# Tuning a Minibinder Against a Streptomyces ANTAR Domain Protein

The target is an ANTAR domain-containing protein from an unclassified Streptomyces, and the sequence used here may be just one domain of it.

Target sequence: MKDRVAERVRDAAPEGAGARVEMLQGENAQLQHAVRSHAVVDQAIGVLLAVGRLTPDEGWNVLREVSQRKNIKLHHLAELIIGWARTRSLCDEVRSELDRQLALHGRPLDTDA

The site of interest is mostly helical, with some loops, and mixes small and hydrophobic side chains with charged ones. The binder is an 82-residue helical miniprotein.

Starting binder: SSDEERREVEEEIAFYQETFREVLKIVKDPEGARIALAFHRDRFRQLLAEYPGNPEVSRLIRRAMVAMVRSYRRRIAELAAQ

All structures and binding effects described here come from computation, and none is an experimental measurement. Each trial mutates the baseline, meaning the best design so far, and is compared with it. Mutations are always in the binder. The starting design has no reliably predicted pose on the target.

## Trial 1: E4S

Glu4, near the start of the binder's first helix, becomes a small, neutral serine. Without a dependable pose, the glutamate has no contacts to assign.

The modelled interaction is essentially unchanged, and the baseline stays. The variant's placement is just as uncertain, so little can be learned about this position.

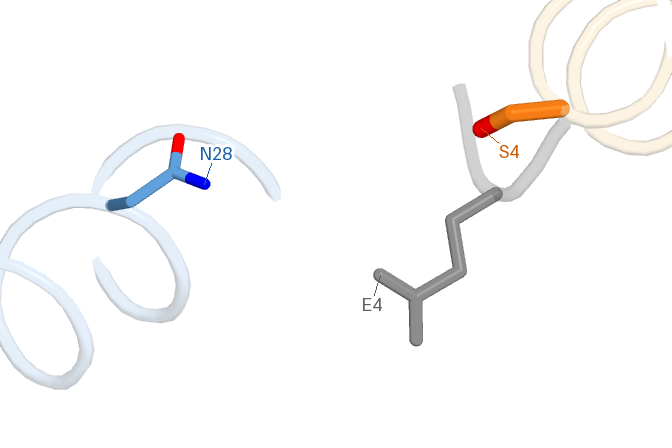
E4S shown with target Asn28; in the close-ups, the old side chain is gray, the new one orange and the target's residues blue. Each close-up shows one of several predicted models, with close polar atoms joined by dashes; some don't hold up in repeat predictions, and the text doesn't count them.

## Trial 2: I35D and R43G

In the binder's second helix, Ile35 becomes aspartate and Arg43 becomes glycine. Neither original residue has a known partner yet.

The modelled interaction gets weaker, so both mutations are dropped. There is still no trustworthy pose to explain why, although aspartate and glycine generally support a helix poorly.

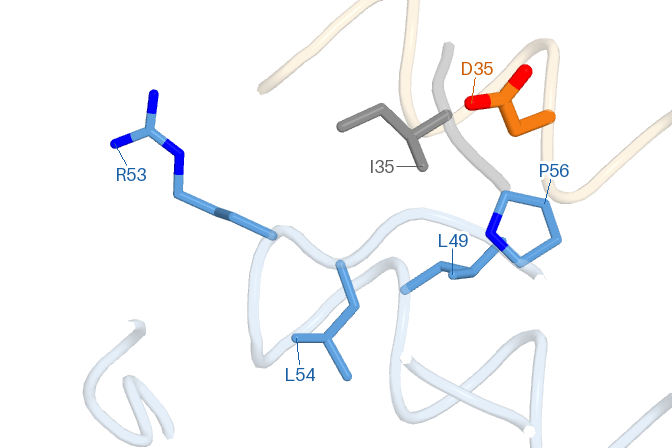
I35D with target Leu49, Arg53, Leu54 and Pro56.

## Trial 3: E11Q, K25R and F39I

The binder's first helix loses a charge at Glu11 and trades Lys25 for arginine, while the second swaps aromatic Phe39 for branched isoleucine. The original contacts are undefined.

Together these weaken the modelled interaction and are discarded. The pose remains unsettled, and the loss cannot be pinned on any one mutation.

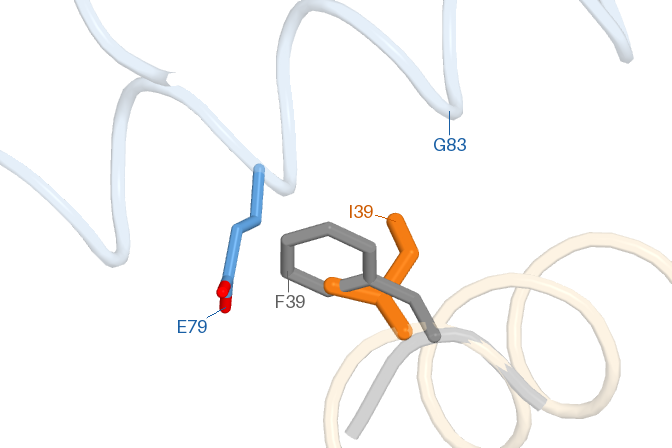
F39I with target Glu79 and Gly83, the previous binder overlaid on the variant's pose.

## Trial 4: D29W

Asp29, in the loop between the binder's first two helices, becomes a bulky tryptophan. The aspartate has no established partner at this stage.

The result is a weaker modelled interaction, and Asp29 stays. The large aromatic group does not produce a reliable pose, so there are no contacts to interpret.

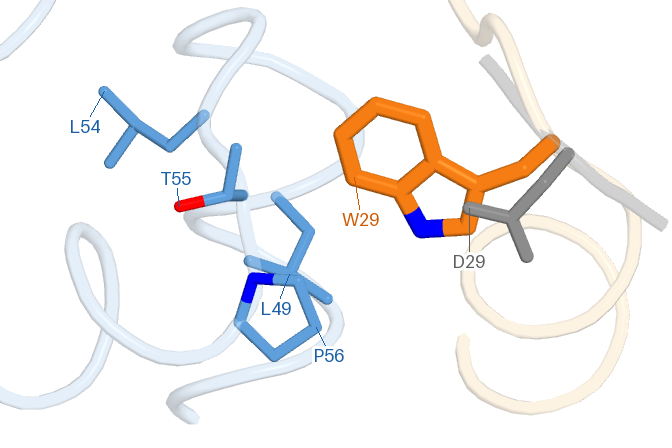
D29W with target Leu49, Leu54, Thr55 and Pro56, the previous binder overlaid on the variant's pose.

## Trial 5: V23T

Val23, in the binder's first helix and likewise without assigned contacts, becomes threonine. This keeps the branched shape but replaces a methyl group with a hydroxyl.

The modelled interaction gets stronger, and V23T enters the baseline. The binder now adopts a credible pose, with Thr23 resting against target Val47. That contact does not reveal why threonine is preferred, since valine could in principle pack similarly.

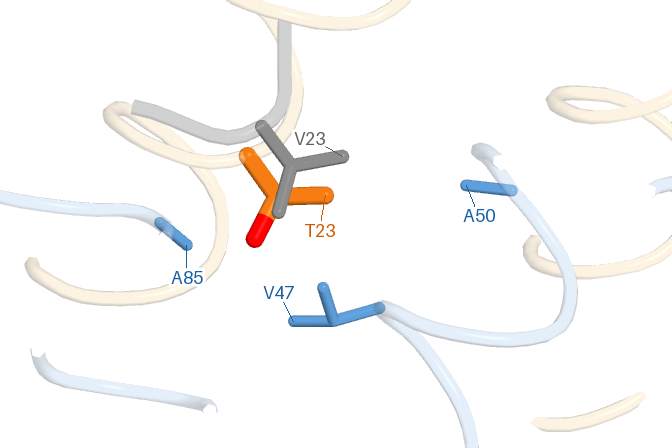
V23T with target Val47, Ala50 and Ala85.

## Trial 6: E22D, K28R and F39Y

Binder Glu22, which lies against target Arg86, is shortened to aspartate. Loop residue Lys28, which only grazes target Asp110, becomes arginine. Phe39 gains a hydroxyl; its ring sits on a patch formed by target Asp42, Ile45, Gly46, Leu49 and Pro56.

The modelled interaction becomes much stronger, and all three mutations are carried forward. Tyr39 keeps the ring's contacts and adds a hydrogen bond to the backbone of target Asp42. Asp22 touches target Ala85 as well as Arg86, while Arg28 has no persistent partner. Binder Glu18 stops packing against Arg86, though it has a salt bridge to it.

The tyrosine hydrogen bond and the aspartate's fit are both plausible contributors, but this trial cannot separate them.

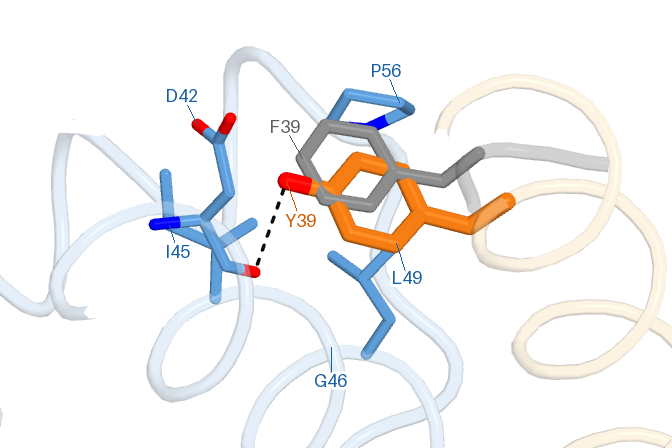
F39Y with target Asp42, Ile45, Gly46, Leu49 and Pro56.

## Trial 7: E18N and D22Y

Two acids in the binder's first helix turn neutral. Glu18 forms a salt bridge with target Arg86, and Asp22 sits against target Ala85 and Arg86.

This pair makes the modelled interaction much weaker and is rejected. Asn18 has no lasting contact, although Tyr22 still reaches both of the aspartate's partners. Elsewhere, binder Tyr16 leaves target Ala39, and binder Arg28 comes close to the like-charged target Arg88. Removing negative charge around Arg86 is a likely cause, and tyrosine's packing apparently cannot compensate.

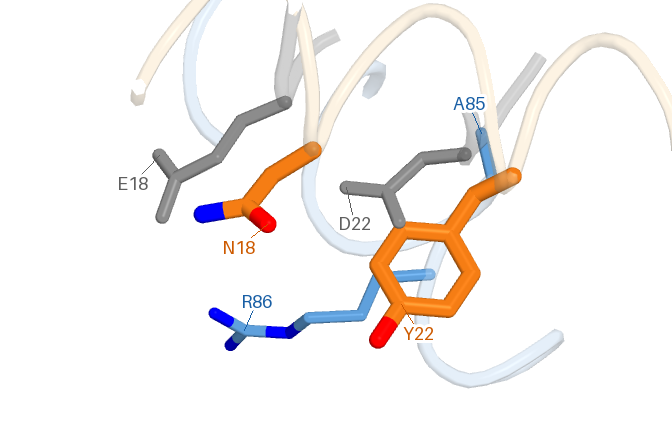
D22Y and E18N with target Ala85 and Arg86.

## Trial 8: I26M

Ile26, at the end of the binder's first helix, nestles against target Val51, Trp84 and Ala85. Its replacement, methionine, is also hydrophobic but unbranched and more flexible.

The modelled interaction holds about level, and the baseline keeps isoleucine. Met26 touches the same residues, suggesting that this patch accepts more than one nonpolar shape.

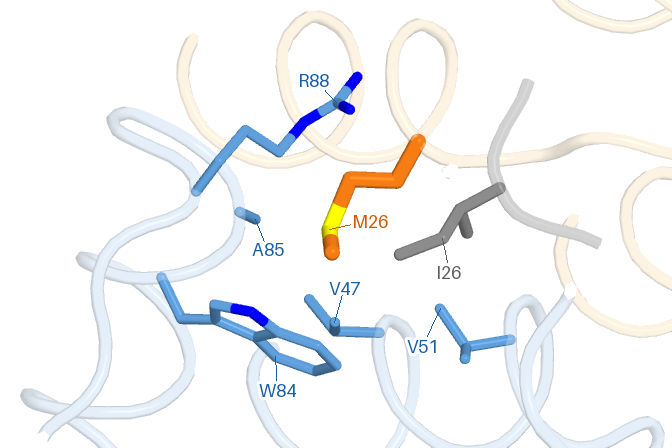
I26M with target Val47, Val51, Trp84, Ala85 and Arg88.

## Trial 9: F15Q, Y16M and R43Q

Binder Phe15 covers target Ala39, Val40, Gln43 and Ile82, and neighbouring Tyr16 leans on target Ala39 and Gln43. Binder Arg43 forms a salt bridge with target Asp42. This trial replaces both rings and neutralizes the arginine.

A much weaker modelled interaction follows, and none of the mutations is kept. Gln15 just brushes target Gln43, Met16 has no stable contact, and the binder's new Gln43 only skims target Asp42 and Gln43. Binder Thr19 also loses target Ile82. Aromatic packing and a charge pair disappear together, so either or both could be responsible.

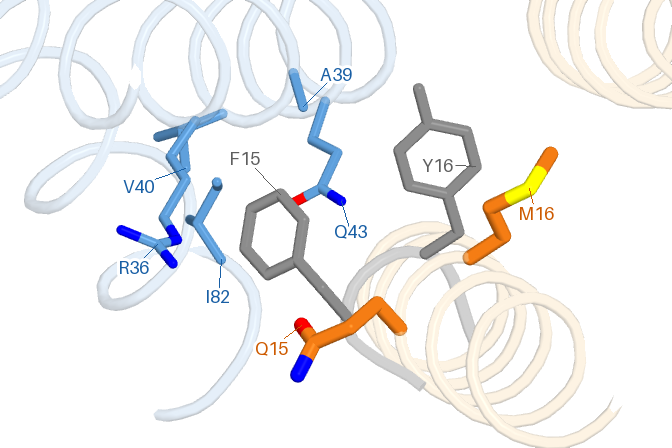
F15Q and Y16M with target Arg36, Ala39, Val40, Gln43 and Ile82.

## Trial 10: E50F

Glu50, in the binder's second helix, has no consistent contact with the target. It becomes phenylalanine.

The modelled interaction gets weaker, leaving the baseline as it is. Phe50 does reach target Val35, so the contacts do not explain the decline. An extra hydrophobic contact is no guarantee of a better prediction.

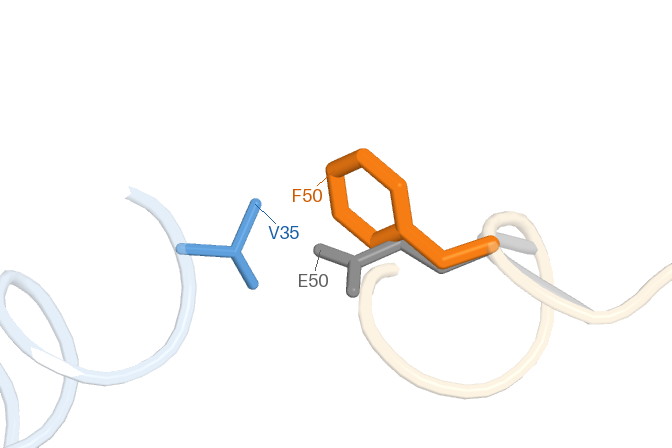
E50F with target Val35, the previous binder overlaid on the variant's pose.

## Trial 11: Y16H, F20Q and Y39S

Three binder aromatics change. Tyr16 contacts target Ala39 and Gln43, while Phe20 only grazes that glutamine. Tyr39 spans the patch from target Asp42 to Pro56 and hydrogen-bonds to the Asp42 backbone.

The modelled interaction weakens sharply, and the set is discarded. His16 hydrogen-bonds to target Gln43 but loses Ala39, and Gln20 remains marginal. Ser39 barely reaches target Leu49 and Pro56, and the backbone hydrogen bond is gone. Binder Arg28 again approaches target Arg88.

Serine is too short to cover the surface that tyrosine did. That is a likely source of the loss, although the other mutations may share in it.

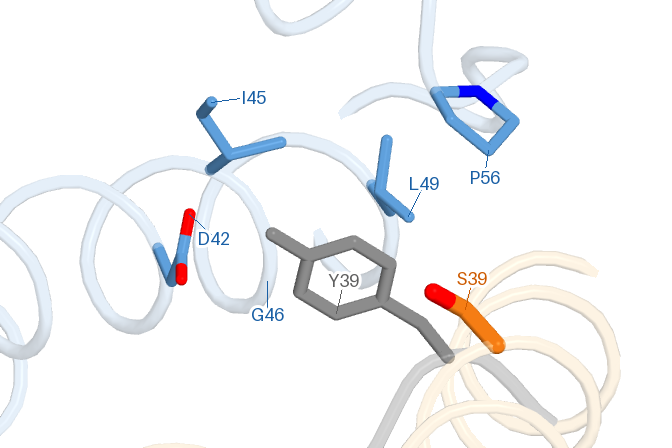
Y39S with target Asp42, Ile45, Gly46, Leu49 and Pro56.

## Trial 12: I26E and Y39L

Binder Ile26, on the patch of target Val51, Trp84 and Ala85, becomes a charged glutamate. Tyr39, with its broad packing and its hydrogen bond to the target Asp42 backbone, becomes leucine.

Here the modelled interaction is far weaker, and both mutations are rejected. The binder no longer has a dependable pose. Burying a charge on a nonpolar patch is usually costly, and leucine offers neither a flat ring nor a hydroxyl, so disturbing both places may leave too little to hold the binder in position.

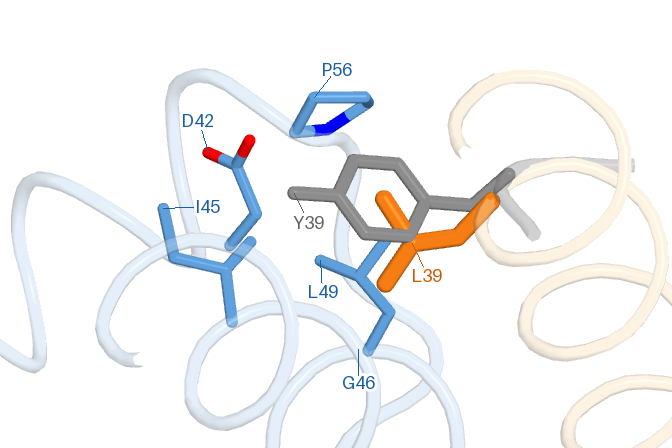
Y39L with target Asp42, Ile45, Gly46, Leu49 and Pro56, the variant overlaid on the earlier design's pose.

## Trial 13: I26Q

Binder Ile26 now changes alone, presenting a neutral, polar glutamine where it packed against target Val51, Trp84 and Ala85.

The modelled interaction gets weaker, so isoleucine remains. Gln26 leaves Val51 and Trp84, lying instead along target Ala85, Arg86 and Arg88 and hydrogen-bonding to Arg88. Binder Asp22 loses Ala85, and binder Lys25 loses a backbone hydrogen bond with Arg88. Binder Tyr16 and Tyr39 form new hydrogen bonds to target Asp42, but Tyr39 gives up its bond to that residue's backbone.

Since methionine is tolerated here, the likely lesson is that new polar contacts do not repay the lost hydrophobic packing.

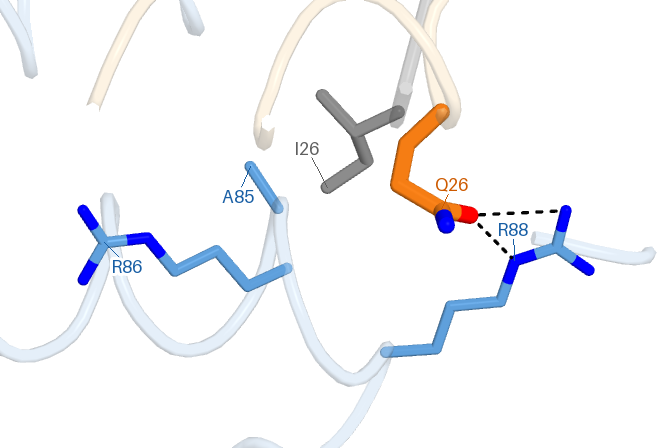
I26Q with target Ala85, Arg86 and Arg88.

## Trial 14: F15V and D29K

Binder Phe15, which covers target Ala39, Val40, Gln43 and Ile82, shrinks to valine. Loop residue Asp29, now salt-bridged to target Arg53, reverses its charge.

The pair greatly weakens the modelled interaction and is not retained. Val15 reaches only Ala39, and Lys29 touches target Asp110 instead of pairing with Arg53. Binder Lys25 loses its backbone hydrogen bond with target Arg88, and binder Tyr39 no longer packs on target Asp42. Valine is probably too small and lysine poorly suited to a neighbouring arginine, but their separate costs are unknown.

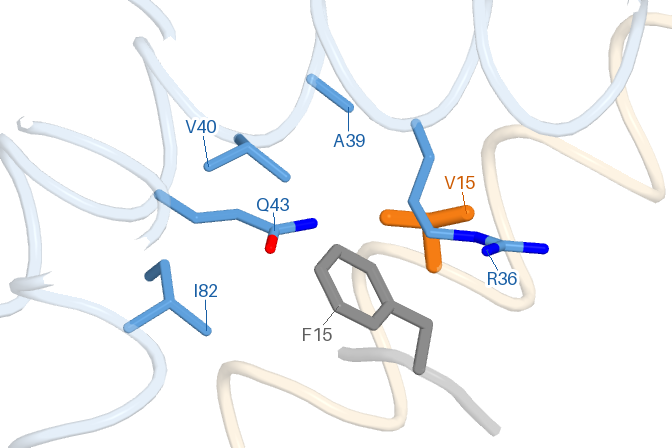
F15V with target Arg36, Ala39, Val40, Gln43 and Ile82.

## Trial 15: E50F and I76V

E50F returns, this time with Ile76 in the binder's third helix trimmed to valine. Neither original residue makes regular contact with the target.

The modelled interaction gets stronger, and both mutations join the baseline. Neither new side chain contacts the target steadily either. Elsewhere, binder Glu8 gains a salt bridge with target Arg36, binder Arg28 settles against target Asp110, and binder His40 hydrogen-bonds to target Gln43. Binder Thr19 and Ala36 lose their packing on target Ile82 and Ala50, respectively.

The effect seems indirect, perhaps a small adjustment of the helical bundle. E50F alone was unfavorable, so I76V makes the difference in this pairing, but its effect without Phe50 is untested.

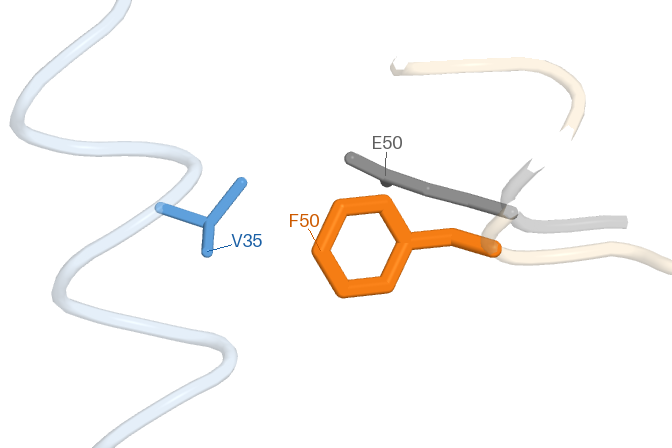
E50F with target Val35, the previous binder overlaid on the variant's pose.

## Trial 16: K25R and I26M

Binder Lys25 shares a backbone hydrogen bond with target Arg88. In the current baseline, binder Ile26 lies against target Val51, Ala85 and Arg88. Both receive conservative replacements.

Little changes in the modelled interaction, and the baseline stands. Arg25 preserves the hydrogen bond, and Met26 packs on target Val51, Trp84 and Ala85. The binder's Asp22 loses its salt bridge with target Arg86, and its Arg28 leaves target Asp110, without an evident net cost. The bond at position 25 seems indifferent to which of these basic side chains is present.

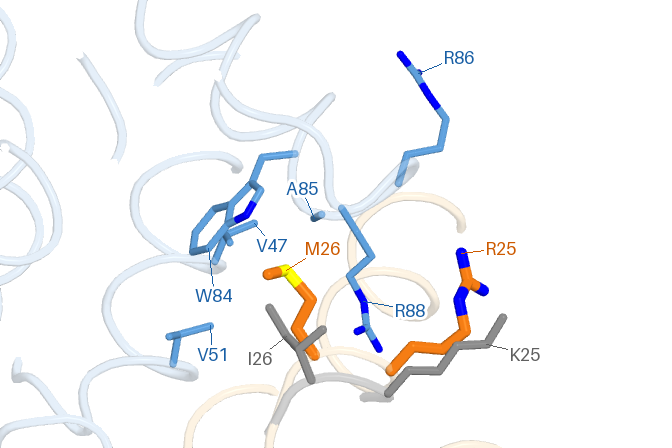
I26M and K25R with target Val47, Val51, Trp84, Ala85, Arg86 and Arg88.

## Trial 17: I13V and I26M

Ile13, in the binder's first helix and without a steady target partner, becomes valine. Ile26, against target Val51, Ala85 and Arg88, again becomes methionine.

The modelled interaction is about as strong as before, so neither mutation is adopted. Val13 stays out of the interface, while Met26 keeps isoleucine's partners and adds target Trp84. Once more, the two hydrophobic residues look interchangeable at position 26.

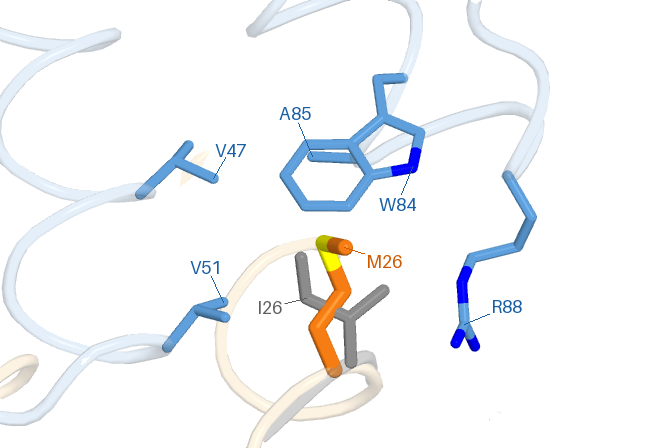
I26M with target Val47, Val51, Trp84, Ala85 and Arg88.

## Trial 18: D22E

Binder Asp22 packs against target Ala85 and Arg86 and forms a salt bridge with the arginine. Restoring glutamate keeps the charge but lengthens the side chain by one methylene.

The modelled interaction gets weaker, and aspartate is retained. Glu22 keeps the packing but not the salt bridge, and binder Glu8 loses its own salt bridge with target Arg36. The shorter acid probably positions its charge better, which also suggests that E22D contributed in trial 6.

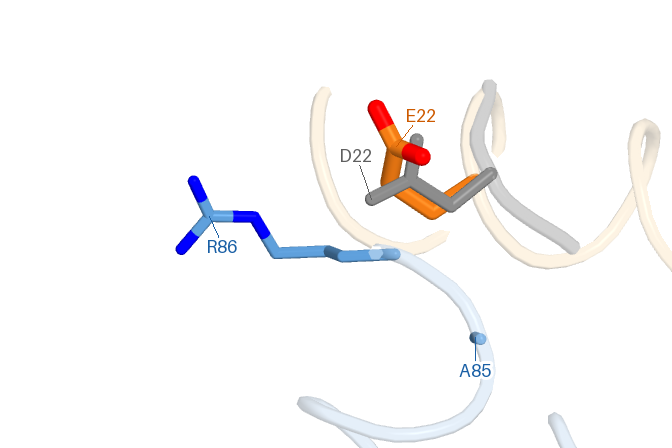
D22E with target Ala85 and Arg86.

## The resulting design

The best design is the baseline set in trial 15, carrying E22D, V23T, K28R, F39Y, E50F and I76V. Its modelled interaction is far stronger than that of the start, and its interface is predicted with confidence.

Final binder: SSDEERREVEEEIAFYQETFRDTLKIVRDPEGARIALAYHRDRFRQLLAFYPGNPEVSRLIRRAMVAMVRSYRRRVAELAAQ

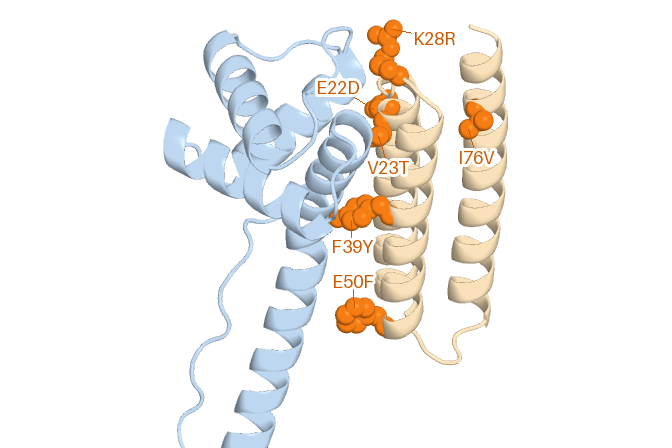
The whole final complex, with the target pale blue, the binder pale orange and the side chains that differ from the start as orange spheres.

## What this target wants from a binder

The predictions favor aromatic rings on two target patches. Binder Phe15, flanked by Tyr16, covers the surface around target Ala39 and Gln43. Binder Tyr39 lies over target Ile45, Gly46, Leu49 and Pro56 and hydrogen-bonds to the Asp42 backbone. Every variant that removed these rings fared worse, though always alongside other mutations. Binder position 26 prefers a hydrophobic side chain, isoleucine or methionine, against target Val51 and Ala85.

Around this packing, the models favor complementary charges. The best-supported is a short acid at binder position 22 facing target Arg86. Binder Glu8 and Asp29 pair with target Arg36 and Arg53, while binder Arg28 and Arg43 pair with target Asp110 and Asp42. Binder His40 adds a hydrogen bond to target Gln43. Thr23, and Phe50 together with Val76, are also favored, although none is a steady contact in the final model.

The predictions argue against small or non-aromatic replacements at binder positions 15 and 39, polar residues at 26, a longer acid at 22, and neutralizing or reversing the acids that face the target's arginines.